# Designing a minibinder against a gamma-glutamylcyclotransferase family protein

The target is a gamma-glutamylcyclotransferase family protein from Gammaproteobacteria.

Target sequence: MSDRVFVYGTLRRGEVNHHLMSGAEYCGEHVTLPRYRMIHLGAYPGVVEGGNTAIVGEIYRVNGQQFTQLDRLEDYPRLYNRKLIPTPWGSAWIYTYRGVRNGRPVIPGGDWLGQQRPGPFSLY

Starting binder sequence: MTEAERRLAFVANIAREQLALGERILRESGGRPSEEIEEALRPAIKAFRMAVLYGEYKGFPESTIEEFRSLLAKAQSILDEVTR

A model of the two together, with the target as the first chain:
Amino acid sequence: MSDRVFVYGTLRRGEVNHHLMSGAEYCGEHVTLPRYRMIHLGAYPGVVEGGNTAIVGEIYRVNGQQFTQLDRLEDYPRLYNRKLIPTPWGSAWIYTYRGVRNGRPVIPGGDWLGQQRPGPFSLY
Amino acid sequence: MTEAERRLAFVANIAREQLALGERILRESGGRPSEEIEEALRPAIKAFRMAVLYGEYKGFPESTIEEFRSLLAKAQSILDEVTR
């Protein structure tokens, strides 16, 4: 059984975790409805519900083993939860951050790749 | 420094800072569980897991990868204790 996942952060093409998507079918780019907020969590972003931002990301079809690996990476359901969202390819899973969001920098464009690349900045 | 080395160092350094924050909060609380400790440690755990996986993928020395596994295990152990 395969599932579609919507990835918006370090699993995206060119990002540090993208190697975990090896062999997954790339479906295309997608922008969600503007119902979220993207926050900066240091080495990676998180998406939370209840904002007014559309999230920019990519859709992949993953097998069960890959899906299990993503759940482990995201520490599902403790660090991230996940829910289905509509996409042109059908429903896809988005990981939503469950931690405290107060005081976290906001990524106002909803696009992890559209901001300055992470480096040893701003963590002091 | 190679791009792989830069990426790994960036992720690992953030994870270490987050673990250190969690450890400091735990010391200052006298070892009592708190949401604040969990909030520091969960991001660190994911970041150390990223470092392990990326280090393995890029073929970094096993000693480097084992250091990250040890730090991951430490962070997870503290988190398990405070969320019991």

All structures and binding effects here are model predictions, and experiments might show otherwise.

1. On the starting binder, M50L is predicted to loosen binding greatly. Met50, in the binder's second helix, lies against the target's Thr10, Asn17 and Tyr44. Leucine keeps the last two and exchanges Thr10 for Leu73. Both side chains are hydrophobic, so the loss may reflect shape: a shorter, branched chain cannot follow the surface as flexible methionine does.

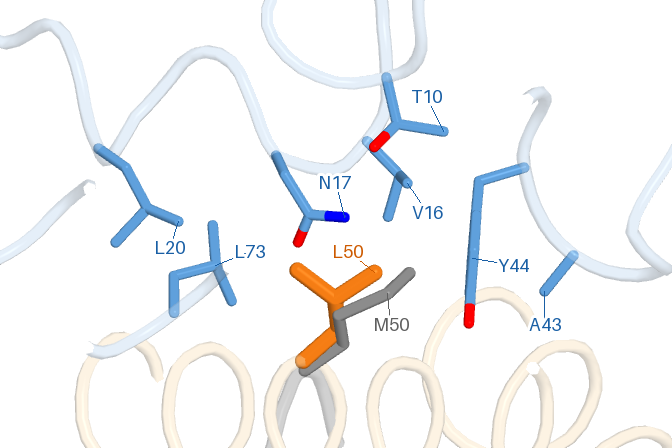
M50L near the target's Thr10, Asn17, Tyr44 and Leu73, with the old side chain gray, the new one orange and target residues blue. Dashes in these pictures mark polar contacts in a single prediction; the discussion ignores those that don't recur across predictions.

2. Carrying R42Y/K46L/A47F, the binder is expected to bind far worse than the starting design. No reliable bound arrangement emerges. Originally, Arg42 and Lys46 of the second helix form salt bridges with the target's Asp75 and Glu74, while Ala47 grazes target Tyr44. Removing both charges and adding bulk could each do harm, and their effects cannot be separated.

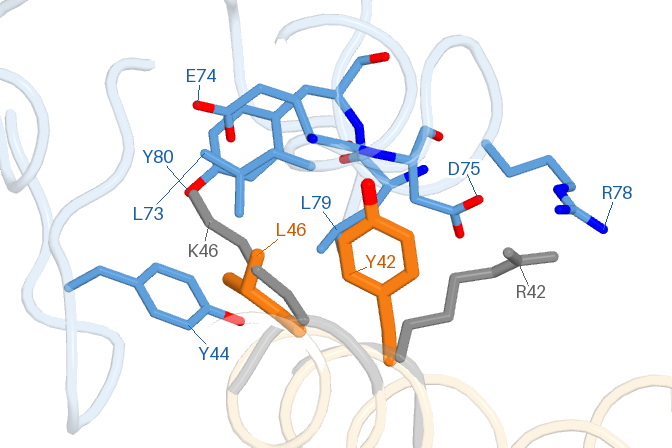
K46L and R42Y laid onto the earlier design's pose, near the target's Tyr44, Glu74, Asp75 and Arg78.

3. With F10Y/E39A/Y57F, the binder ends up with about the same predicted binding. Tyr10, in the first helix, only brushes target Gly42, whereas Phe10 rests on Pro118 and Gly119. Ala39 stays against target Val100 and adds a backbone hydrogen bond to Arg104. Phe57 still meets target His19, suggesting that this contact needs no hydroxyl. The starting design is retained.

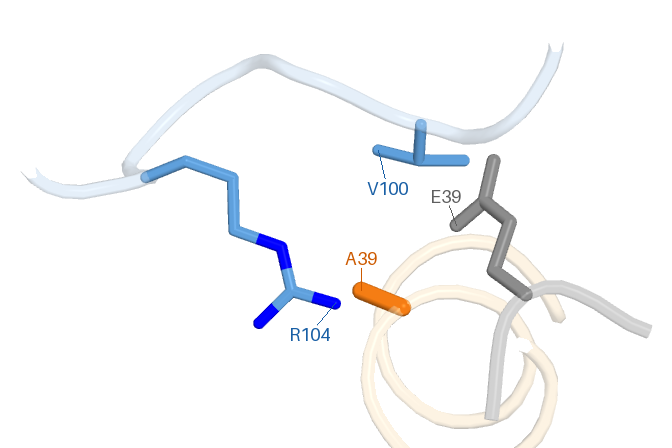
E39A beside the target's Val100 and Arg104.

4. In the T64I variant, modelled recognition of the target is essentially unchanged, and the substitution is not kept. Position 64 lies in the binder's third helix, where neither threonine nor isoleucine makes lasting contact with the target. Added hydrophobicity presumably offers little without a partner surface.

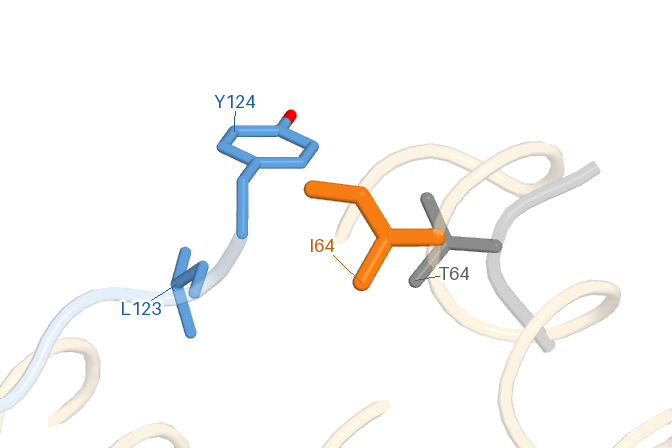
T64I shown with the target's Leu123 and Tyr124.

5. For the R7K variant, we would expect binding on par with the starting design's. Arg7, in the first helix, hydrogen-bonds to the backbone of target Gly14, and lysine does the same. Either long, basic donor appears adequate here, and arginine stays.

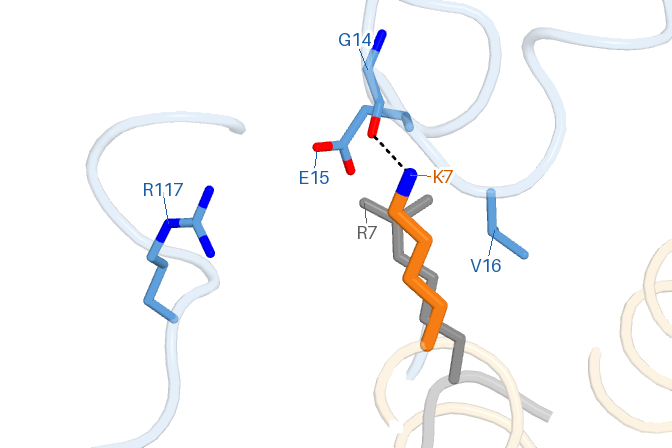
R7K near the target's Gly14, Glu15 and Val16.

6. In the modelled complex, R7Y/F10W/A47G binds about as favorably as the starting design, which remains in place. Tyr7 gives up the bond to target Gly14 and leans on Val16. Trp10 covers target Gly42, Ala43 and Pro118, while Gly47 has no steady partner. The binder shifts, losing hydrogen bonds from its Gln18 to target Leu41 and from its Lys46 to target Tyr80. New aromatic packing may offset these losses.

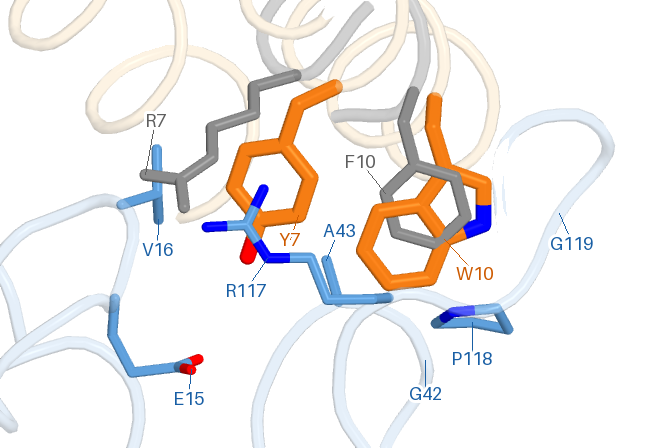
F10W and R7Y near the target's Val16, Gly42, Ala43 and Pro118.

7. On this binder, P43K/M50A/L53I is predicted to make binding much looser, and the model cannot place the variant with confidence. All three positions face the target from the second helix: Pro43 makes a backbone hydrogen bond to target Tyr44, Met50 lies against that same residue, and Leu53 meets target Leu20. Trimming methionine to alanine plausibly leaves a gap, although the other substitutions may contribute.

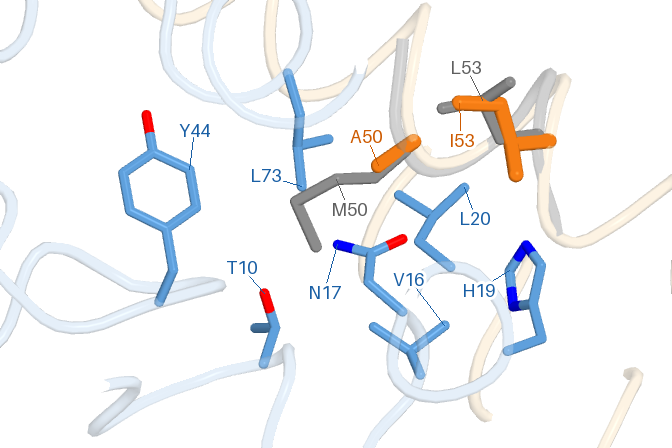
M50A and L53I near the target's Thr10, Asn17, Leu20 and Tyr44.

8. Carrying I14F/Y54F/Y57H, the binder is computed to bind far better, and it becomes the best design so far. Phe14, in the first helix, keeps isoleucine's contacts with target Gly42 and Ala43 and extends to Tyr44. Phe54 and His57 retain their predecessors' partners, target Val16 and His19. Binder Lys46 gains a hydrogen bond to the backbone of target Leu73, while those from Gln18 and Pro43 disappear. A broad ring covering the small residues of the target loop is an attractive explanation, but the gain belongs to the three substitutions together.

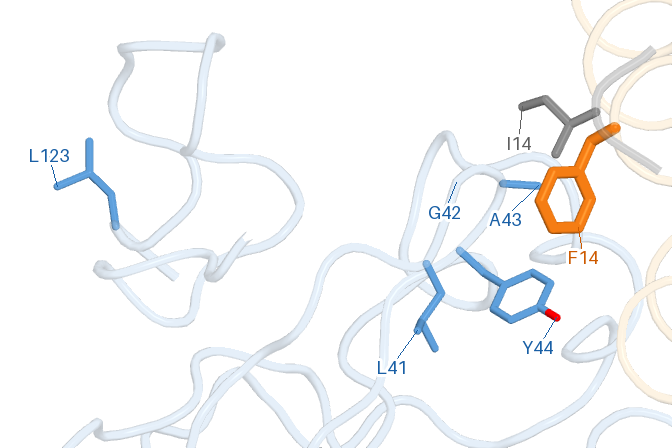
I14F beside the target's Leu41, Gly42, Ala43 and Tyr44.

9. With R7Q/F10Y/R49E, the binder ends up with weaker predicted binding than the step 8 design. Gln7 preserves the bond to target Gly14, and Tyr10 adds one to the backbone of Gly42. Glu49 removes a like-charge pairing with target Arg72, yet hardly reaches that residue, whereas Arg49 lies against it and hydrogen-bonds to its backbone. These lost contacts may outweigh the better charge match, though the substitution is not tested alone.

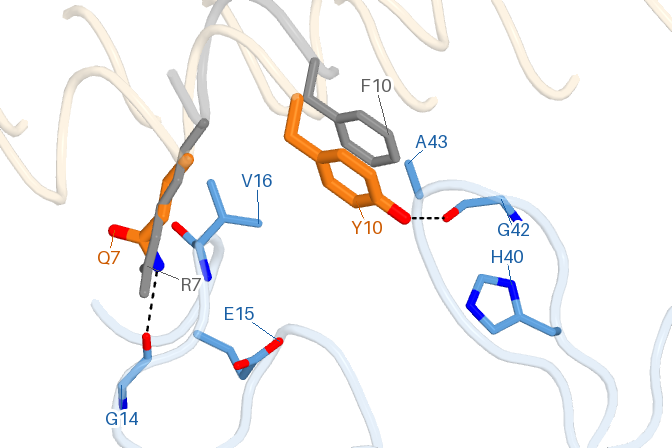
F10Y and R7Q near the target's Gly14, Val16, Gly42 and Ala43.

10. In the F10I/R42E/K46R variant, predicted recognition is far poorer, with no dependable binding geometry. The substitutions remove the ring that touches target Ala43, put an acid where Arg42 pairs with target Asp75, and enlarge the charged group that meets target Glu74. Repulsion from Asp75 is one possible cause among several.

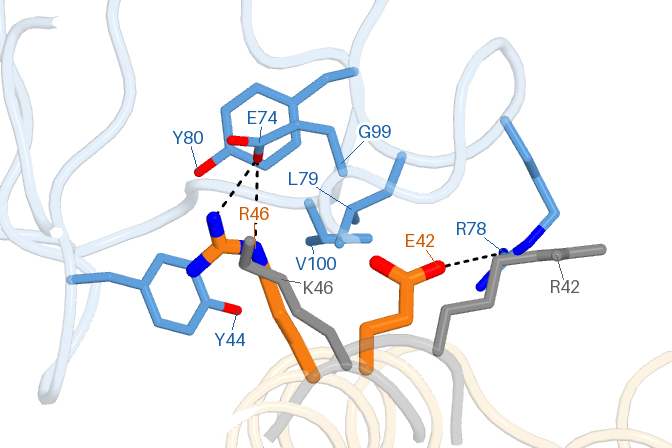
K46R and R42E near the target's Tyr44, Glu74, Arg78 and Tyr80.

11. For the L53F variant, we would expect much weaker binding than for the best design so far. Phenylalanine keeps leucine's contact with target Leu20 and also reaches Leu73. The extra contact evidently does not mean a better fit, and the rigid ring may be too bulky for the space beside these helical residues.

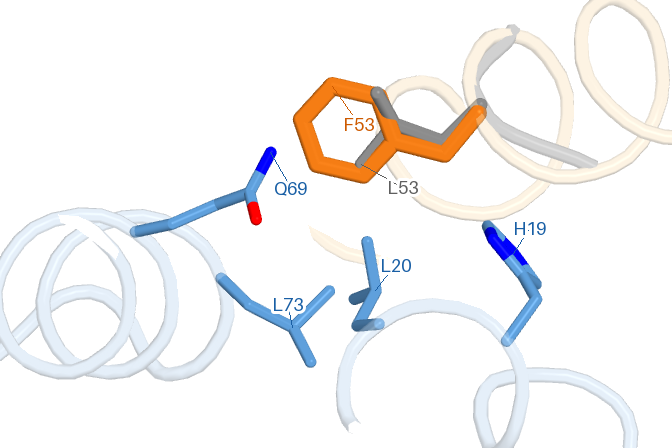
L53F near the target's Leu20, Gln69 and Leu73.

12. In the modelled complex, K46F binds far less favorably and has no well-defined position on the target. Lys46 runs along the target's Tyr44, Leu79 and Tyr80, forms a salt bridge with Glu74 and hydrogen-bonds to the Leu73 backbone. Phenylalanine offers hydrophobic surface but neither polar interaction. This single substitution suggests that the site needs a slender chain with a charged tip.

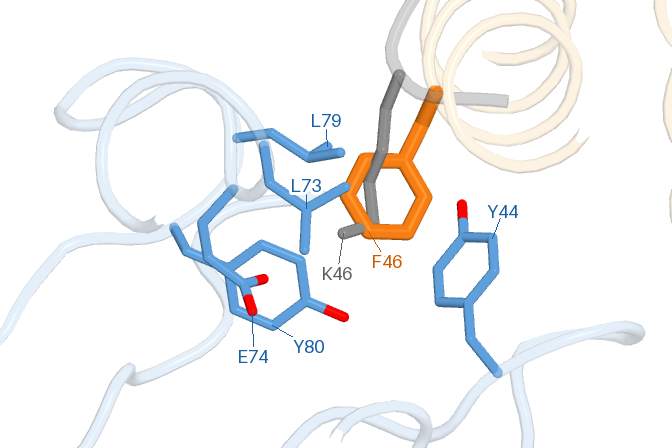
K46F among the target's Tyr44, Leu73, Glu74, Leu79 and Tyr80.

13. On this binder, R7M/R42M/L53M is predicted to loosen binding greatly. Met7 touches target Val16 but loses the Gly14 bond. Met42 lies against target Arg78 and Leu79 without the Asp75 salt bridge, and Met53 spreads from target Leu20 to Gln69 and Leu73. Elsewhere, binder Phe14 loses target Tyr44, and Lys46 trades its bond to target Leu73 for one to Tyr80. The added contacts apparently fail to repay these losses.

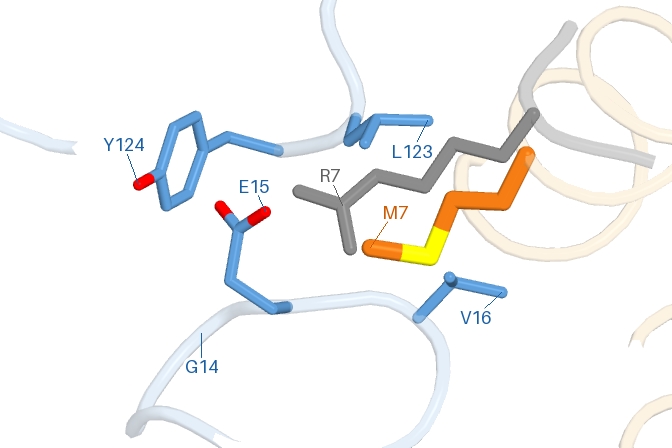
R7M near the target's Gly14, Glu15 and Val16.

14. Carrying L53F/F54Y/H57S, the binder is expected to bind worse than the best design so far. Phe53 meets target Leu20, Gln69 and Leu73, while Tyr54 and Ser57 keep target Val16 and His19. Crowding at position 53 would agree with step 11. The penalty is milder here, for reasons the contacts do not reveal.

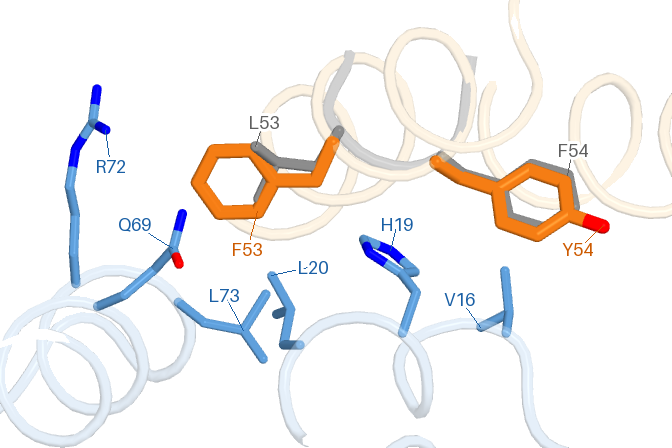
L53F and F54Y near the target's Val16, Leu20, Gln69 and Leu73.

15. With F10W/K46R/F54Y, the binder ends up with far weaker predicted binding. Trp10 extends from target Ala43 to Gly119 and Pro120, and Tyr54 remains on Val16. Arg46 preserves the salt bridge to target Glu74 and the surrounding packing, but loses the bond to the Leu73 backbone. Positive charge alone may therefore be insufficient at position 46, although the other substitutions could share responsibility.

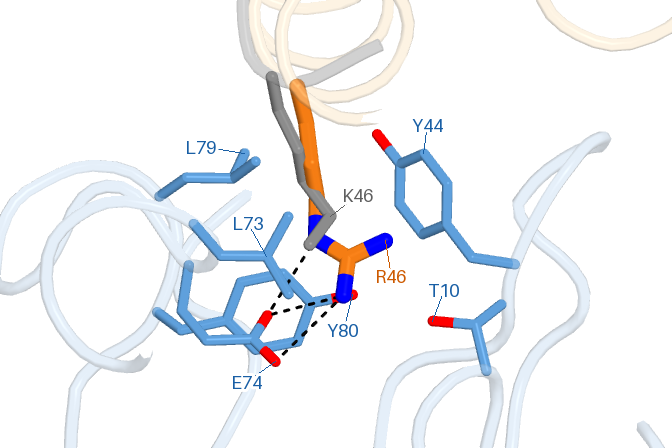
K46R among the target's Tyr44, Leu73, Glu74, Leu79 and Tyr80.

16. In the P43H variant, predicted recognition is better, making it the best design so far. In the step 8 design, Pro43 touches only target Leu79. Histidine reaches Leu41, Tyr44, Leu79 and Tyr97 and hydrogen-bonds to both tyrosines. Nearby, binder Glu39 gains hydrogen bonds to target Tyr97 and the Val100 backbone. A ring bearing polar nitrogens seems well matched to a pocket that mixes hydrophobic surface with hydroxyl groups.

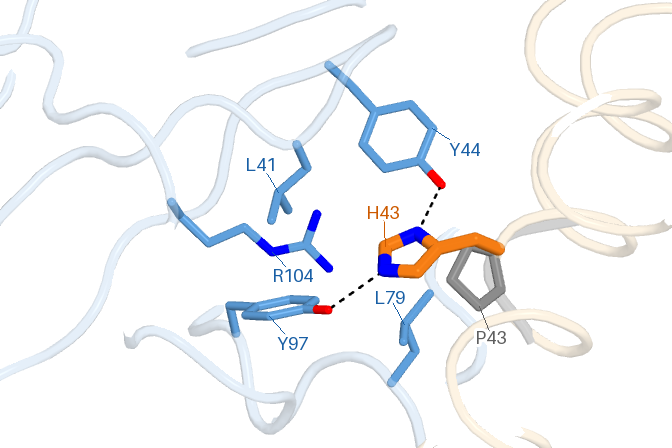
P43H among the target's Leu41, Tyr44, Leu79 and Tyr97.

17. For the E39M/R42M/K46W variant, we would expect much weaker binding than for the step 16 design. No trustworthy complex is found. The three original side chains form salt bridges with the target's Arg104, Asp75 and Glu74, respectively, and none of the replacements is charged. The result echoes step 12, where a ring at position 46 is damaging by itself.

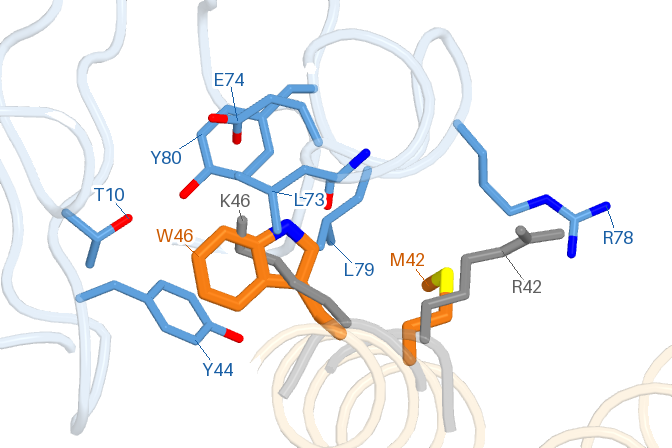
K46W and R42M near the target's Tyr44, Glu74, Arg78 and Tyr80.

18. In the modelled complex, R42H binds about as favorably as the best design so far and is not kept. Histidine replaces the salt bridge to target Asp75 with a hydrogen bond, stays against Arg78 and Leu79, and removes the like-charge pairing with Arg78. A polar partner for Asp75 thus appears sufficient, even without a full positive charge.

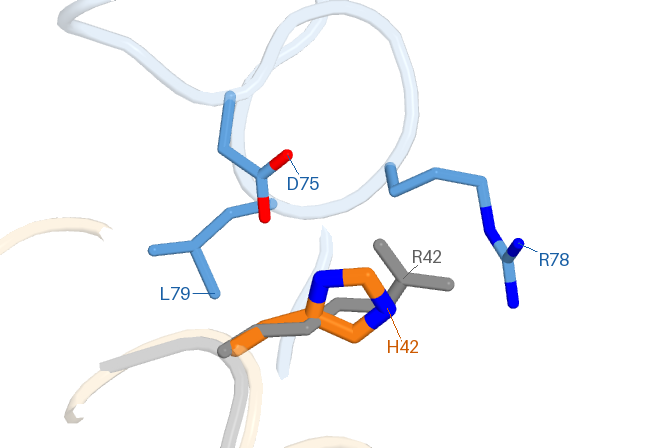
R42H beside the target's Asp75, Arg78 and Leu79.

The best design overall is that of step 16. It carries I14F/P43H/Y54F/Y57H and is predicted, with a confidently modelled interface, to bind far better than the starting design.

Final binder sequence: MTEAERRLAFVANFAREQLALGERILRESGGRPSEEIEEALRHAIKAFRMAVLFGEHKGFPESTIEEFRSLLAKAQSILDEVTR

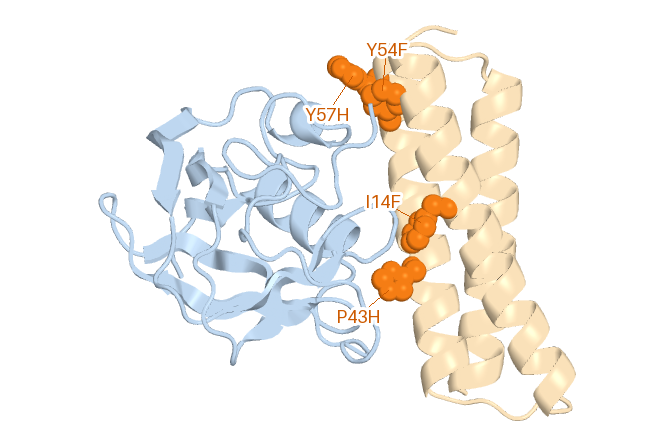
The final complex, with the target pale blue, the binder pale orange and the side chains that differ from the start as orange spheres.

The predictions favor a binder whose second helix carries most of the interface. Position 46 prefers lysine, which combines packing against target Tyr44 with polar bonds to Glu74 and Leu73. Position 43 benefits from histidine, bonded to target Tyr44 and Tyr97, with Glu39 nearby pairing with target Arg104. Position 42 accepts arginine or histidine as a partner for target Asp75. Flexible methionine suits position 50, and compact leucine suits position 53, against target Leu20.

Around this core, the predictions favor Phe14 over the target's Gly42–Tyr44 loop, together with Phe54 at Val16 and His57 at His19, though their separate shares are unknown. Binder positions 7 and 10 appear more tolerant, and position 64 makes no steady contact.

The clearest things to avoid are phenylalanine at position 46 or 53 and leucine at position 50. Every other replacement of Lys46, and every acidic or hydrophobic replacement of Arg42, also fares poorly in the predictions, although only in combinations. Extra contacts alone are an unreliable guide, since this target appears to reward side chains that match both its shape and its polar groups.